Q: How does a nanobody cover helices where nonpolar side chains lie among polar and charged ones, without leaving buried polar groups unpaired? That is the problem at this site on an XRE family transcriptional regulator.

Target: MQTEDSQKIVRRFFEALYRLKDDGKIRGKQTFTREFDINRWNLNKLEKNLASDIFQPAWLTYIVKEYKVSARWLLTGEGDFYETRTGAKP

Starting nanobody: QLQLVESGGGLVQAGGSLRLSCTASGSPYIMGWFRQGPGKEREFVAVIFIEGGLTYYVDSVKGRFTISRDNAKNTLYLQMNSLKSEDTAVYYCAAIGSTGGLSLYWGKGTRVTVSS

Computed backbone of the complex, before any changes:
């Protein structure tokens, strides 16, 4: 689709990392970079330029899987930040 | 470049079923379905993360819709059961590519109309 939509998803990824840090789920970007063996310099460069080729889609999978961040929120900005536990019950 | 082609839309009675298909011309990493109802904004329906096979749904379709993918045919499916009038929308296939960076691709959409 448009480059603007892609950059919004990357921006929400960084917002998610800050929110996870504020909620005490991670100590900072370093928790994430160790898990994916990512150069911290490259992650900082991506944060300053959201259009760069550095971002990898697997990073979305990781924070959804490991921290229960809502896929809907990451992809659209809509809904609760975390996956809703009451909505997931049968 | 990814190209996405949807099919399977149509007119169906409430309580009925439809299966939507989306064939991708590339190697997507994440695929999903969105929909836009009359006078509404586009909304998330379901997503599948190709690595790991994780799936997620909007609450209003849980238990009724199933997203799946045939890796051999590079085709995404949405099985829609127990359809309701509120499911009436144009359904869009979306994909995120598997290469470095993030590129989001959309299909042209397929119309689903659920009559009472």
């Amino acid at each position: 689709m448009q480059t603007e939509d892609s950059q919004k998803i990357v921006r929400r990824f960084f917002e998610a990392l800050y929110r996870l840090k504020d909620d005490g789920k991670i100590r900072g970007k370093q928790t994430f970079t160790r898990e994916f063996d990512i150069n911290r310099w490259n992650l900082n460069k991506l944060e300053k330029n959201l259009a760069s080729d550095i971002f990898q889609p697997a990073w979305l999978t990781y924070i959804v899987k490991e921290y229960k961040v809502s896929a809907r929120w990451l992809l659209t900005g809509e809904g609760d930040f975390y996956e809703t536990r009451t909505g997931a019950k049968p | 470049q990814l190209q996405l082609v949807e099919s399977g839309g149509g007119l169906v009675q409430a309580g009925g079923s439809l299966r939507l298909s989306c064939t991708a011309s590339g190697s997507p990493y994440i695929m999903g379905w969105f929909r836009q109802g009359p006078g509404k904004e586009r909304e998330f329906v379901a997503v599948i993360f190709i690595e790991g096979g994780l799936t997620y749904y909007v609450d209003s379709v849980k238990g009724r819709f199933t997203i799946s993918r045939d890796n051999a045919k590079n085709t995404l499916y949405l099985q829609m059961n127990s359809l309701k009038s509120e499911d009436t929308a144009v359904y869009y296939c979306a994909a995120i590519g598997s290469t470095g960076g993030l590129s989001l691709y959309w299909g042209k959409g397929t119309r689903v109309t659920v009559s009472s």

A: Every structure and outcome here comes from a model, not from measurement. Numbering is sequential along each chain, with no antibody scheme. Each variant mutates the incumbent, the best binder so far, and the partners named for a binder residue always belong to the target.

Q: What does V47M/L54I/G97S do?

A: Binder Val47 rests on target Leu75, Leu54 meets Lys65, and Gly97 grazes Pro57. The variant is predicted to be deleterious. It has no reliable pose, so contacts cannot explain why.

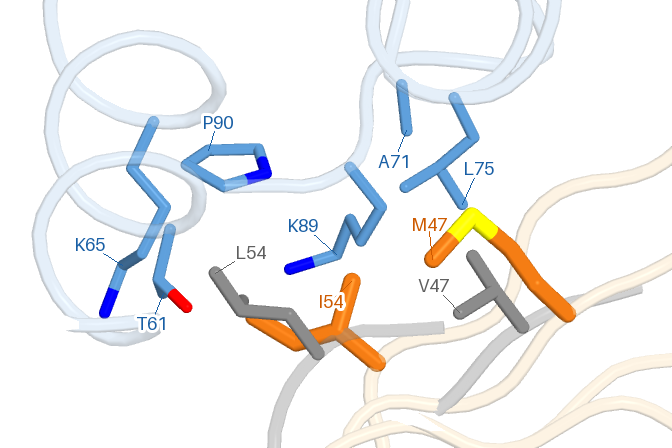
V47M and L54I near target Lys65 and Leu75, with old side chains gray, new ones orange and target residues blue. These views use one predicted model apiece and draw its polar contacts as dashes; the description keeps to bonds found in a majority of the models.

Q: And Y29F/E51R/L102M?

A: Tyr29 lies against target Pro57 and Ala58, and Glu51 brushes Ala58 and Thr61. Leu102 contacts Ser6, Ile9, Val10 and Phe55, with a backbone hydrogen bond to Ser6. The modelled interface deteriorates sharply. Placement becomes uncertain, and no single mutation can be blamed.

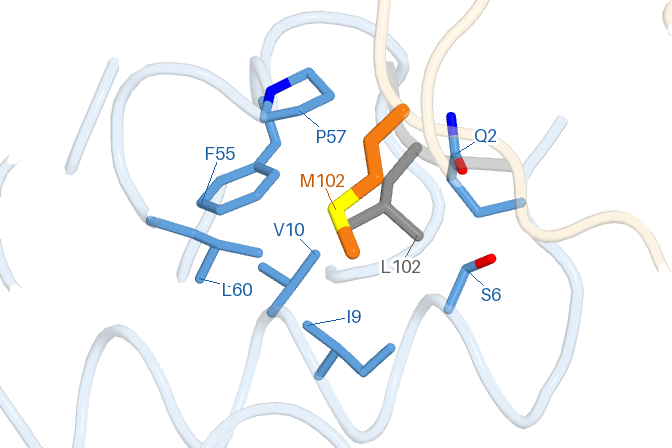
L102M among target Ser6, Ile9, Val10 and Phe55.

Q: What about F49V/G101T/Y105I?

A: Phe49 covers target Leu60, Thr61, Val64 and Ala71. Gly101 hydrogen-bonds to Asp53 and Phe55, backbone to backbone, while Tyr105 has no steady partner. This variant is inferior by the score and lacks a dependable pose. Valine may be too small for that patch.

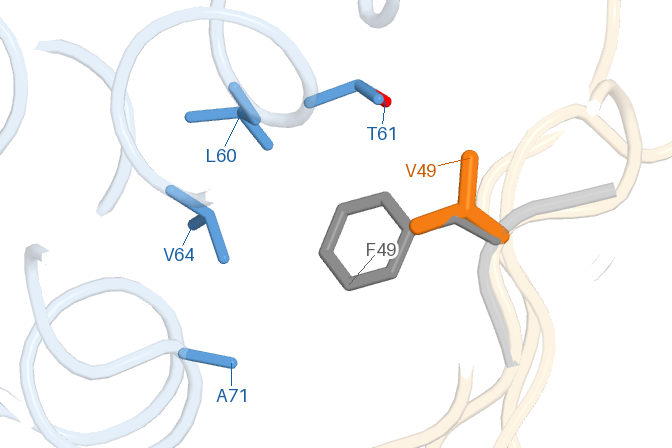
F49V laid onto the earlier pose, beside target Leu60, Thr61, Val64 and Ala71.

Q: How does Y56S/G101L/Y105I fare?

A: Tyr56 sits against target Val64, Ala71 and Glu83, Gly101 pairs with the target's backbone, and Tyr105 is unengaged. The set is predicted to be neutral, so the incumbent stays. Ser56 hydrogen-bonds to Glu83, Leu101 only skims Ala51 and Asp53, and Leu102 loses Val10. Binder Glu41 also leaves the like-charged target Glu78, so gains may offset losses.

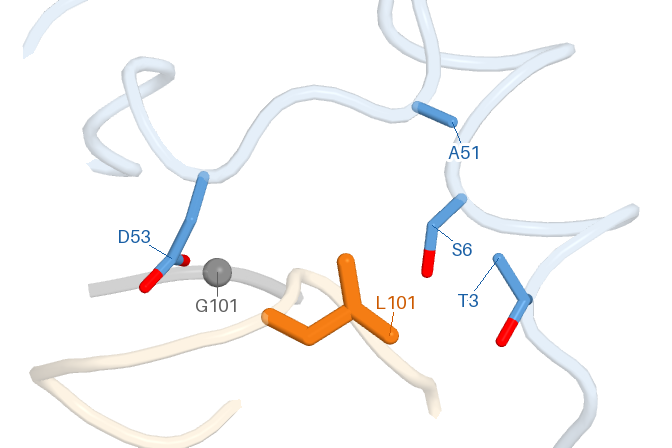
G101L near target Ala51 and Asp53, with the old binder laid onto the new pose.

Q: And F49N alone?

A: This replaces the ring on target Leu60, Thr61, Val64 and Ala71. It is computed to be strongly unfavorable, with no trustworthy pose. A small polar amide probably covers this largely nonpolar surface poorly.

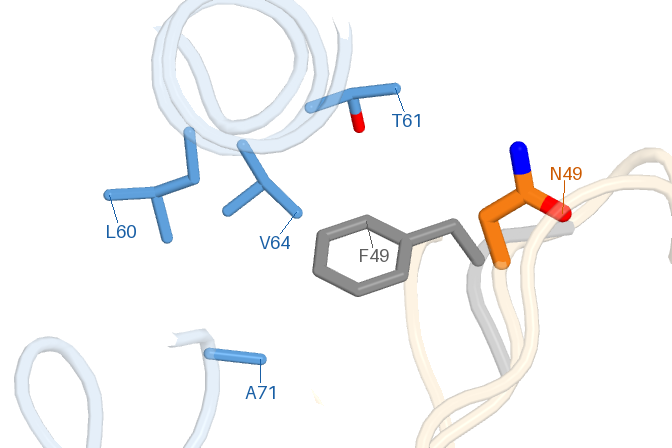
F49N laid onto the earlier pose, facing target Leu60, Thr61, Val64 and Ala71.

Q: What happens with Y29F/F49L/G101F?

A: Tyr29 touches target Pro57 and Ala58, Phe49 the Leu60 patch, and Gly101 the Asp53 and Phe55 backbone. The variant is far inferior by the score. Its placement is unresolved, and the three effects cannot be separated.

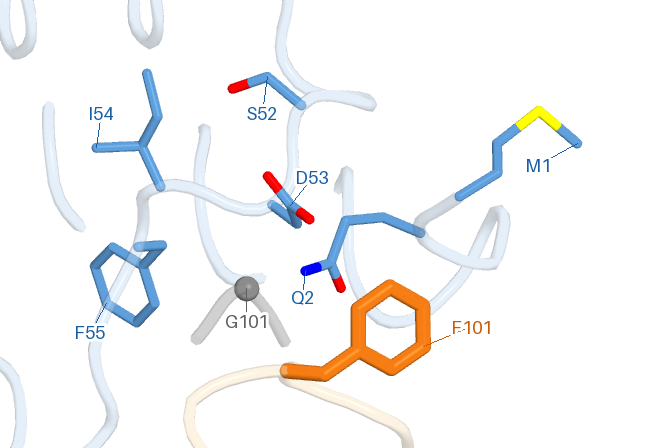
G101F beside target Ser52, Asp53, Ile54 and Phe55.

Q: What about Y29H?

A: The tyrosine leans on target Pro57 and Ala58. With histidine, the modelled interface improves greatly, and this becomes the incumbent. His29 keeps both contacts and adds a hydrogen bond to Thr61, the likely source of the gain. Binder Glu41 also moves away from target Glu78.

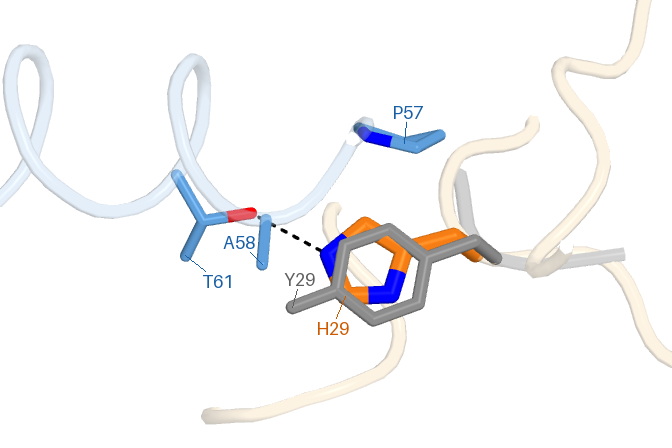
Y29H with target Pro57, Ala58 and Thr61.

Q: And G101M?

A: Gly101 bonds to the backbone of target Asp53 and Phe55. The mutation is computed to be unfavorable. Met101 rests against Asp53 but loses both bonds, apparently without enough compensation.

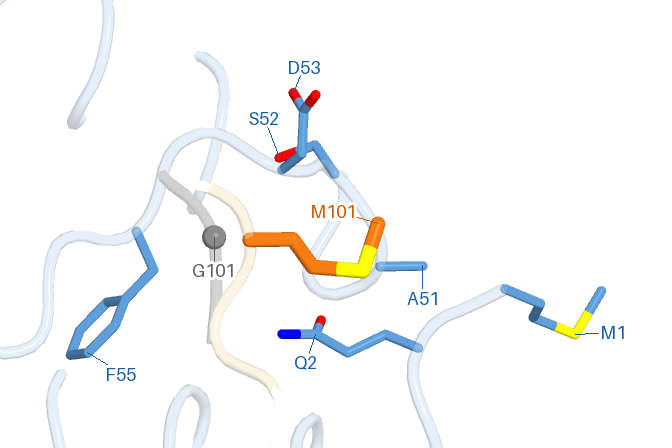
G101M near target Ala51, Asp53 and Phe55.

Q: What does S98N/T99Q/S103K do?

A: Ser98 has no steady partner, Thr99 grazes target Pro57, and Ser103 grazes Ser6. The combination is predicted to be beneficial and is carried forward. Asn98 stays unengaged, Gln99 brushes Phe55 and Pro57, and Lys103 forms a salt bridge with Asp53. That charge pair is a plausible cause, though it is not isolated.

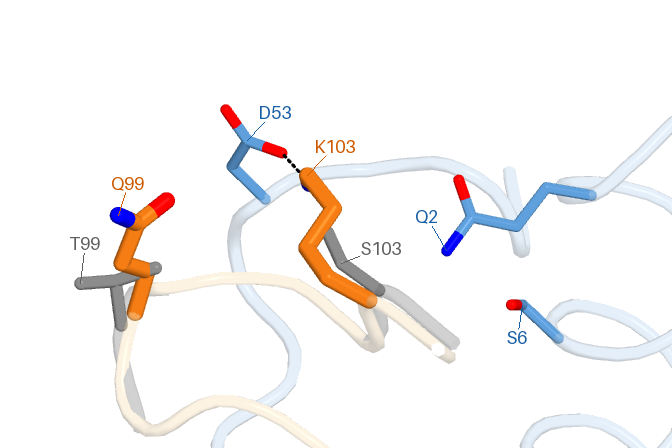
S103K and T99Q with target Gln2, Ser6 and Asp53.

Q: How about Y56I?

A: Tyr56 spans target Val64, Ala71 and Glu83. Here the modelled interface deteriorates greatly. Ile56 hardly reaches Ala71 and Glu83. It offers neither tyrosine's broad packing nor the hydrogen bond that serine makes, which may explain the loss.

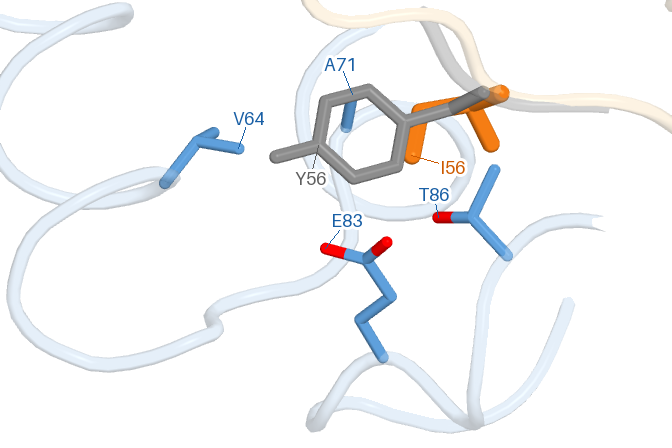
Y56I beside target Val64, Ala71 and Glu83.

Q: And I30M/I96Y/G100A?

A: Ile30 contacts target Leu60, Ile96 contacts Pro57, and Gly100 skims Asp53, Phe55 and Gln56. The variant is predicted to be strongly deleterious, and no credible pose emerges. Crowding by tyrosine is one possibility.

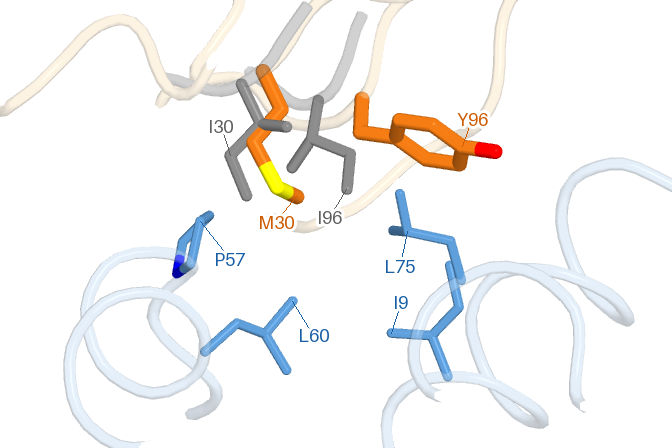
I96Y and I30M near target Pro57 and Leu60.

Q: What does I96F do by itself?

A: It replaces the isoleucine on target Pro57. The result is far inferior by the score, with no settled pose. Both aromatic substitutions suggest there is too little room for a ring.

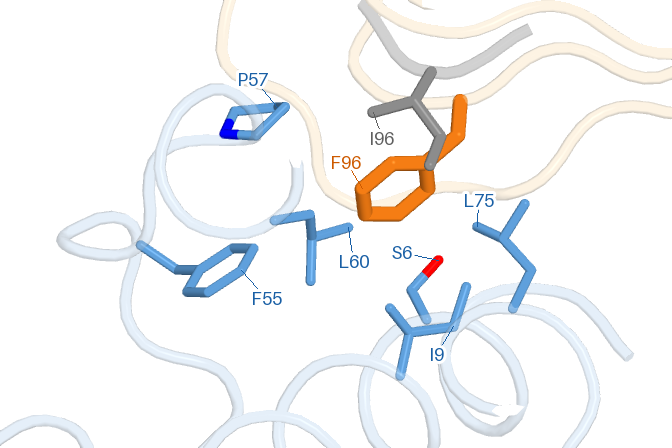
I96F among target Phe55, Pro57 and Leu60.

Q: What about F49W/G101Y/L104R?

A: Phe49 covers the target's Leu60 patch, Gly101 pairs with Asp53 and Phe55, and Leu104 lightly touches Gln2, Asp5 and Ser6. Together the mutations are computed to be highly unfavorable. Added bulk may be responsible, but there is no reliable pose to confirm it.

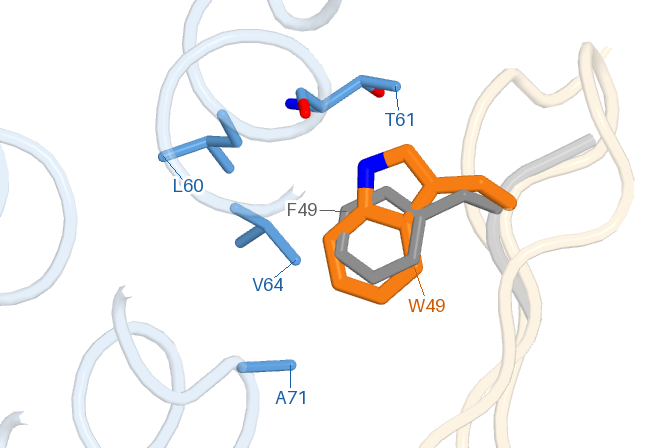
F49W laid onto the earlier pose, against target Leu60, Thr61, Val64 and Ala71.

Q: And G101E?

A: Gly101 makes its backbone bonds to target Asp53 and Phe55. Glutamate is predicted to be severely deleterious, leaving the placement uncertain. It may both disturb that pairing and repel Asp53.

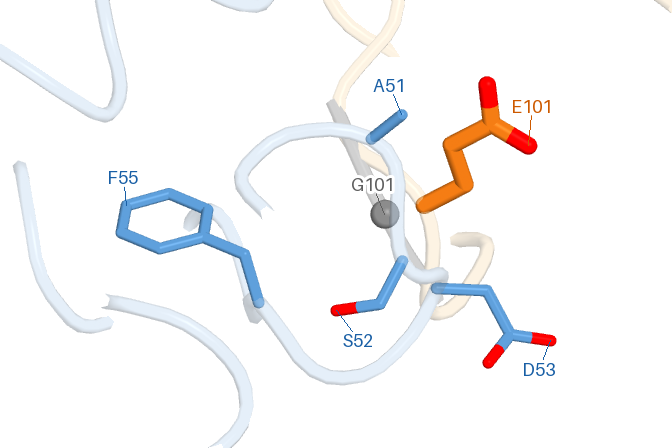
G101E near target Ser52, Asp53 and Phe55.

Q: How does L104Y fare?

A: Leu104 just reaches target Gln2, Asp5 and Ser6. The variant is inferior by the score. Tyr104 lies against Asp5 and Ile9 and makes a backbone hydrogen bond to Gln2, so the contacts do not explain the decline.

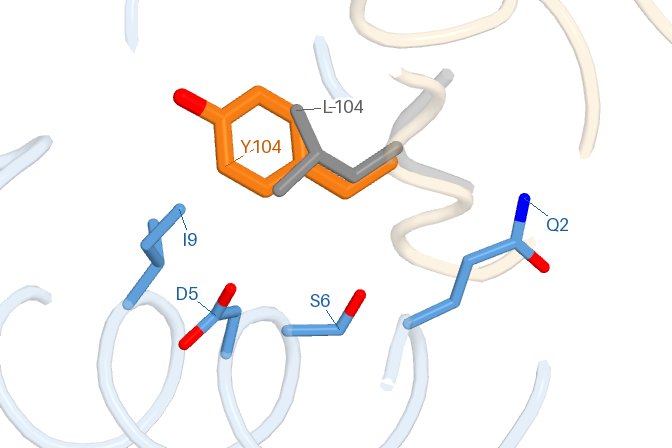
L104Y with target Gln2, Asp5, Ser6 and Ile9.

Q: What happens with Y56N/Q99W/L102F?

A: Tyr56 covers target Val64, Ala71 and Glu83, Gln99 brushes Phe55 and Pro57, and Leu102 nestles among Ser6, Ile9, Val10 and Phe55. The modelled interface deteriorates severely. Asn56 retains only Ala71, and Trp99 has no steady partner. Phe102 adds Pro57, Leu60 and Gln2, with a backbone hydrogen bond to the last, but Gly101's backbone bonds and Lys103's salt bridge disappear. The larger residues may displace the binder's loop.

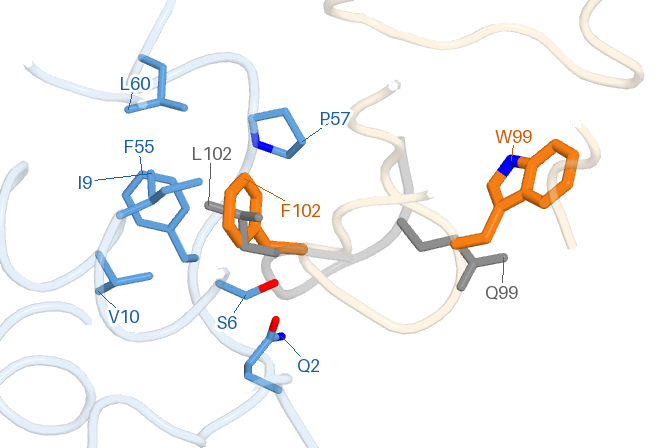
L102F and Q99W near target Ile9, Phe55, Pro57 and Leu60.

Q: And L102V?

A: Leu102 sits among target Ser6, Ile9, Val10 and Phe55. Valine is computed to be unfavorable. It keeps those partners and makes a backbone hydrogen bond to Ser6, so the contacts give no clear reason. Perhaps the shorter side chain fills the space less well.

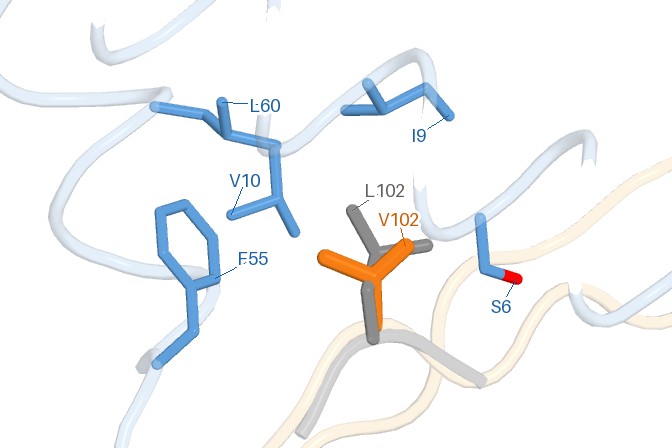
L102V among target Ser6, Ile9, Val10 and Phe55.

Q: What about G52A/G97A/G100P?

A: Gly52 has no steady partner, Gly97 grazes target Pro57, and Gly100 skims Asp53, Phe55 and Gln56. The variant is superior by the score and becomes the incumbent. Ala52 brushes Thr61, Ala97 still grazes Pro57, and Pro100 rests on Asp53. Replacing glycines may stiffen the loops in a suitable shape, though no mutation earns individual credit.

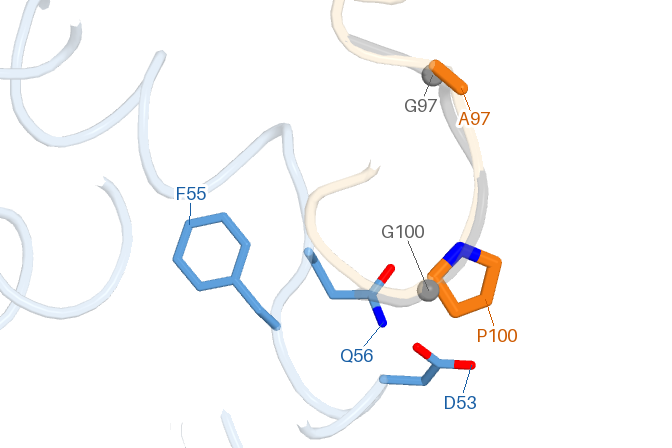
G100P and G97A with target Asp53, Phe55 and Gln56.

Q: Which design is best overall?

A: The one carrying Y29H/G52A/G97A/S98N/T99Q/G100P/S103K. It is far superior to the start by the score, and its interface is predicted with confidence, although binder Glu41 again lies near target Glu78.

Its sequence: QLQLVESGGGLVQAGGSLRLSCTASGSPHIMGWFRQGPGKEREFVAVIFIEAGLTYYVDSVKGRFTISRDNAKNTLYLQMNSLKSEDTAVYYCAAIANQPGLKLYWGKGTRVTVSS

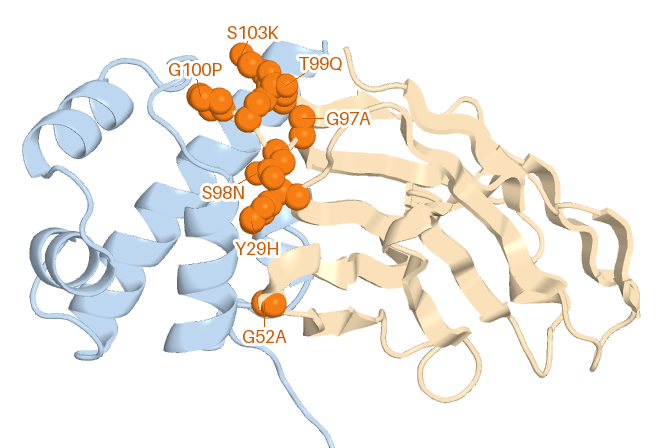
The whole final complex, with the target pale blue, the binder pale orange and side chains that differ from the start as orange spheres.

Q: What does this target want from a binder?

A: The predictions favor closely fitted packing on the helices: binder Phe49 on the target's Leu60 patch, Tyr56 across Val64, Ala71 and Glu83, Ile96 on Pro57, and Leu102 beside Ile9 and Phe55. They also favor a ring at binder position 29 that can hydrogen-bond to target Thr61, as histidine does. Against the target's Asp53 loop, they prefer Gly101 for backbone pairing, along with a positive Lys103 and a rigid Pro100, though those two are supported only in combinations.

They disfavor a small polar residue at binder position 49, isoleucine at 56, aromatics at 96, valine at 102, tyrosine at 104, and methionine or especially glutamate at 101. Extra contacts alone do not ensure better predicted binding.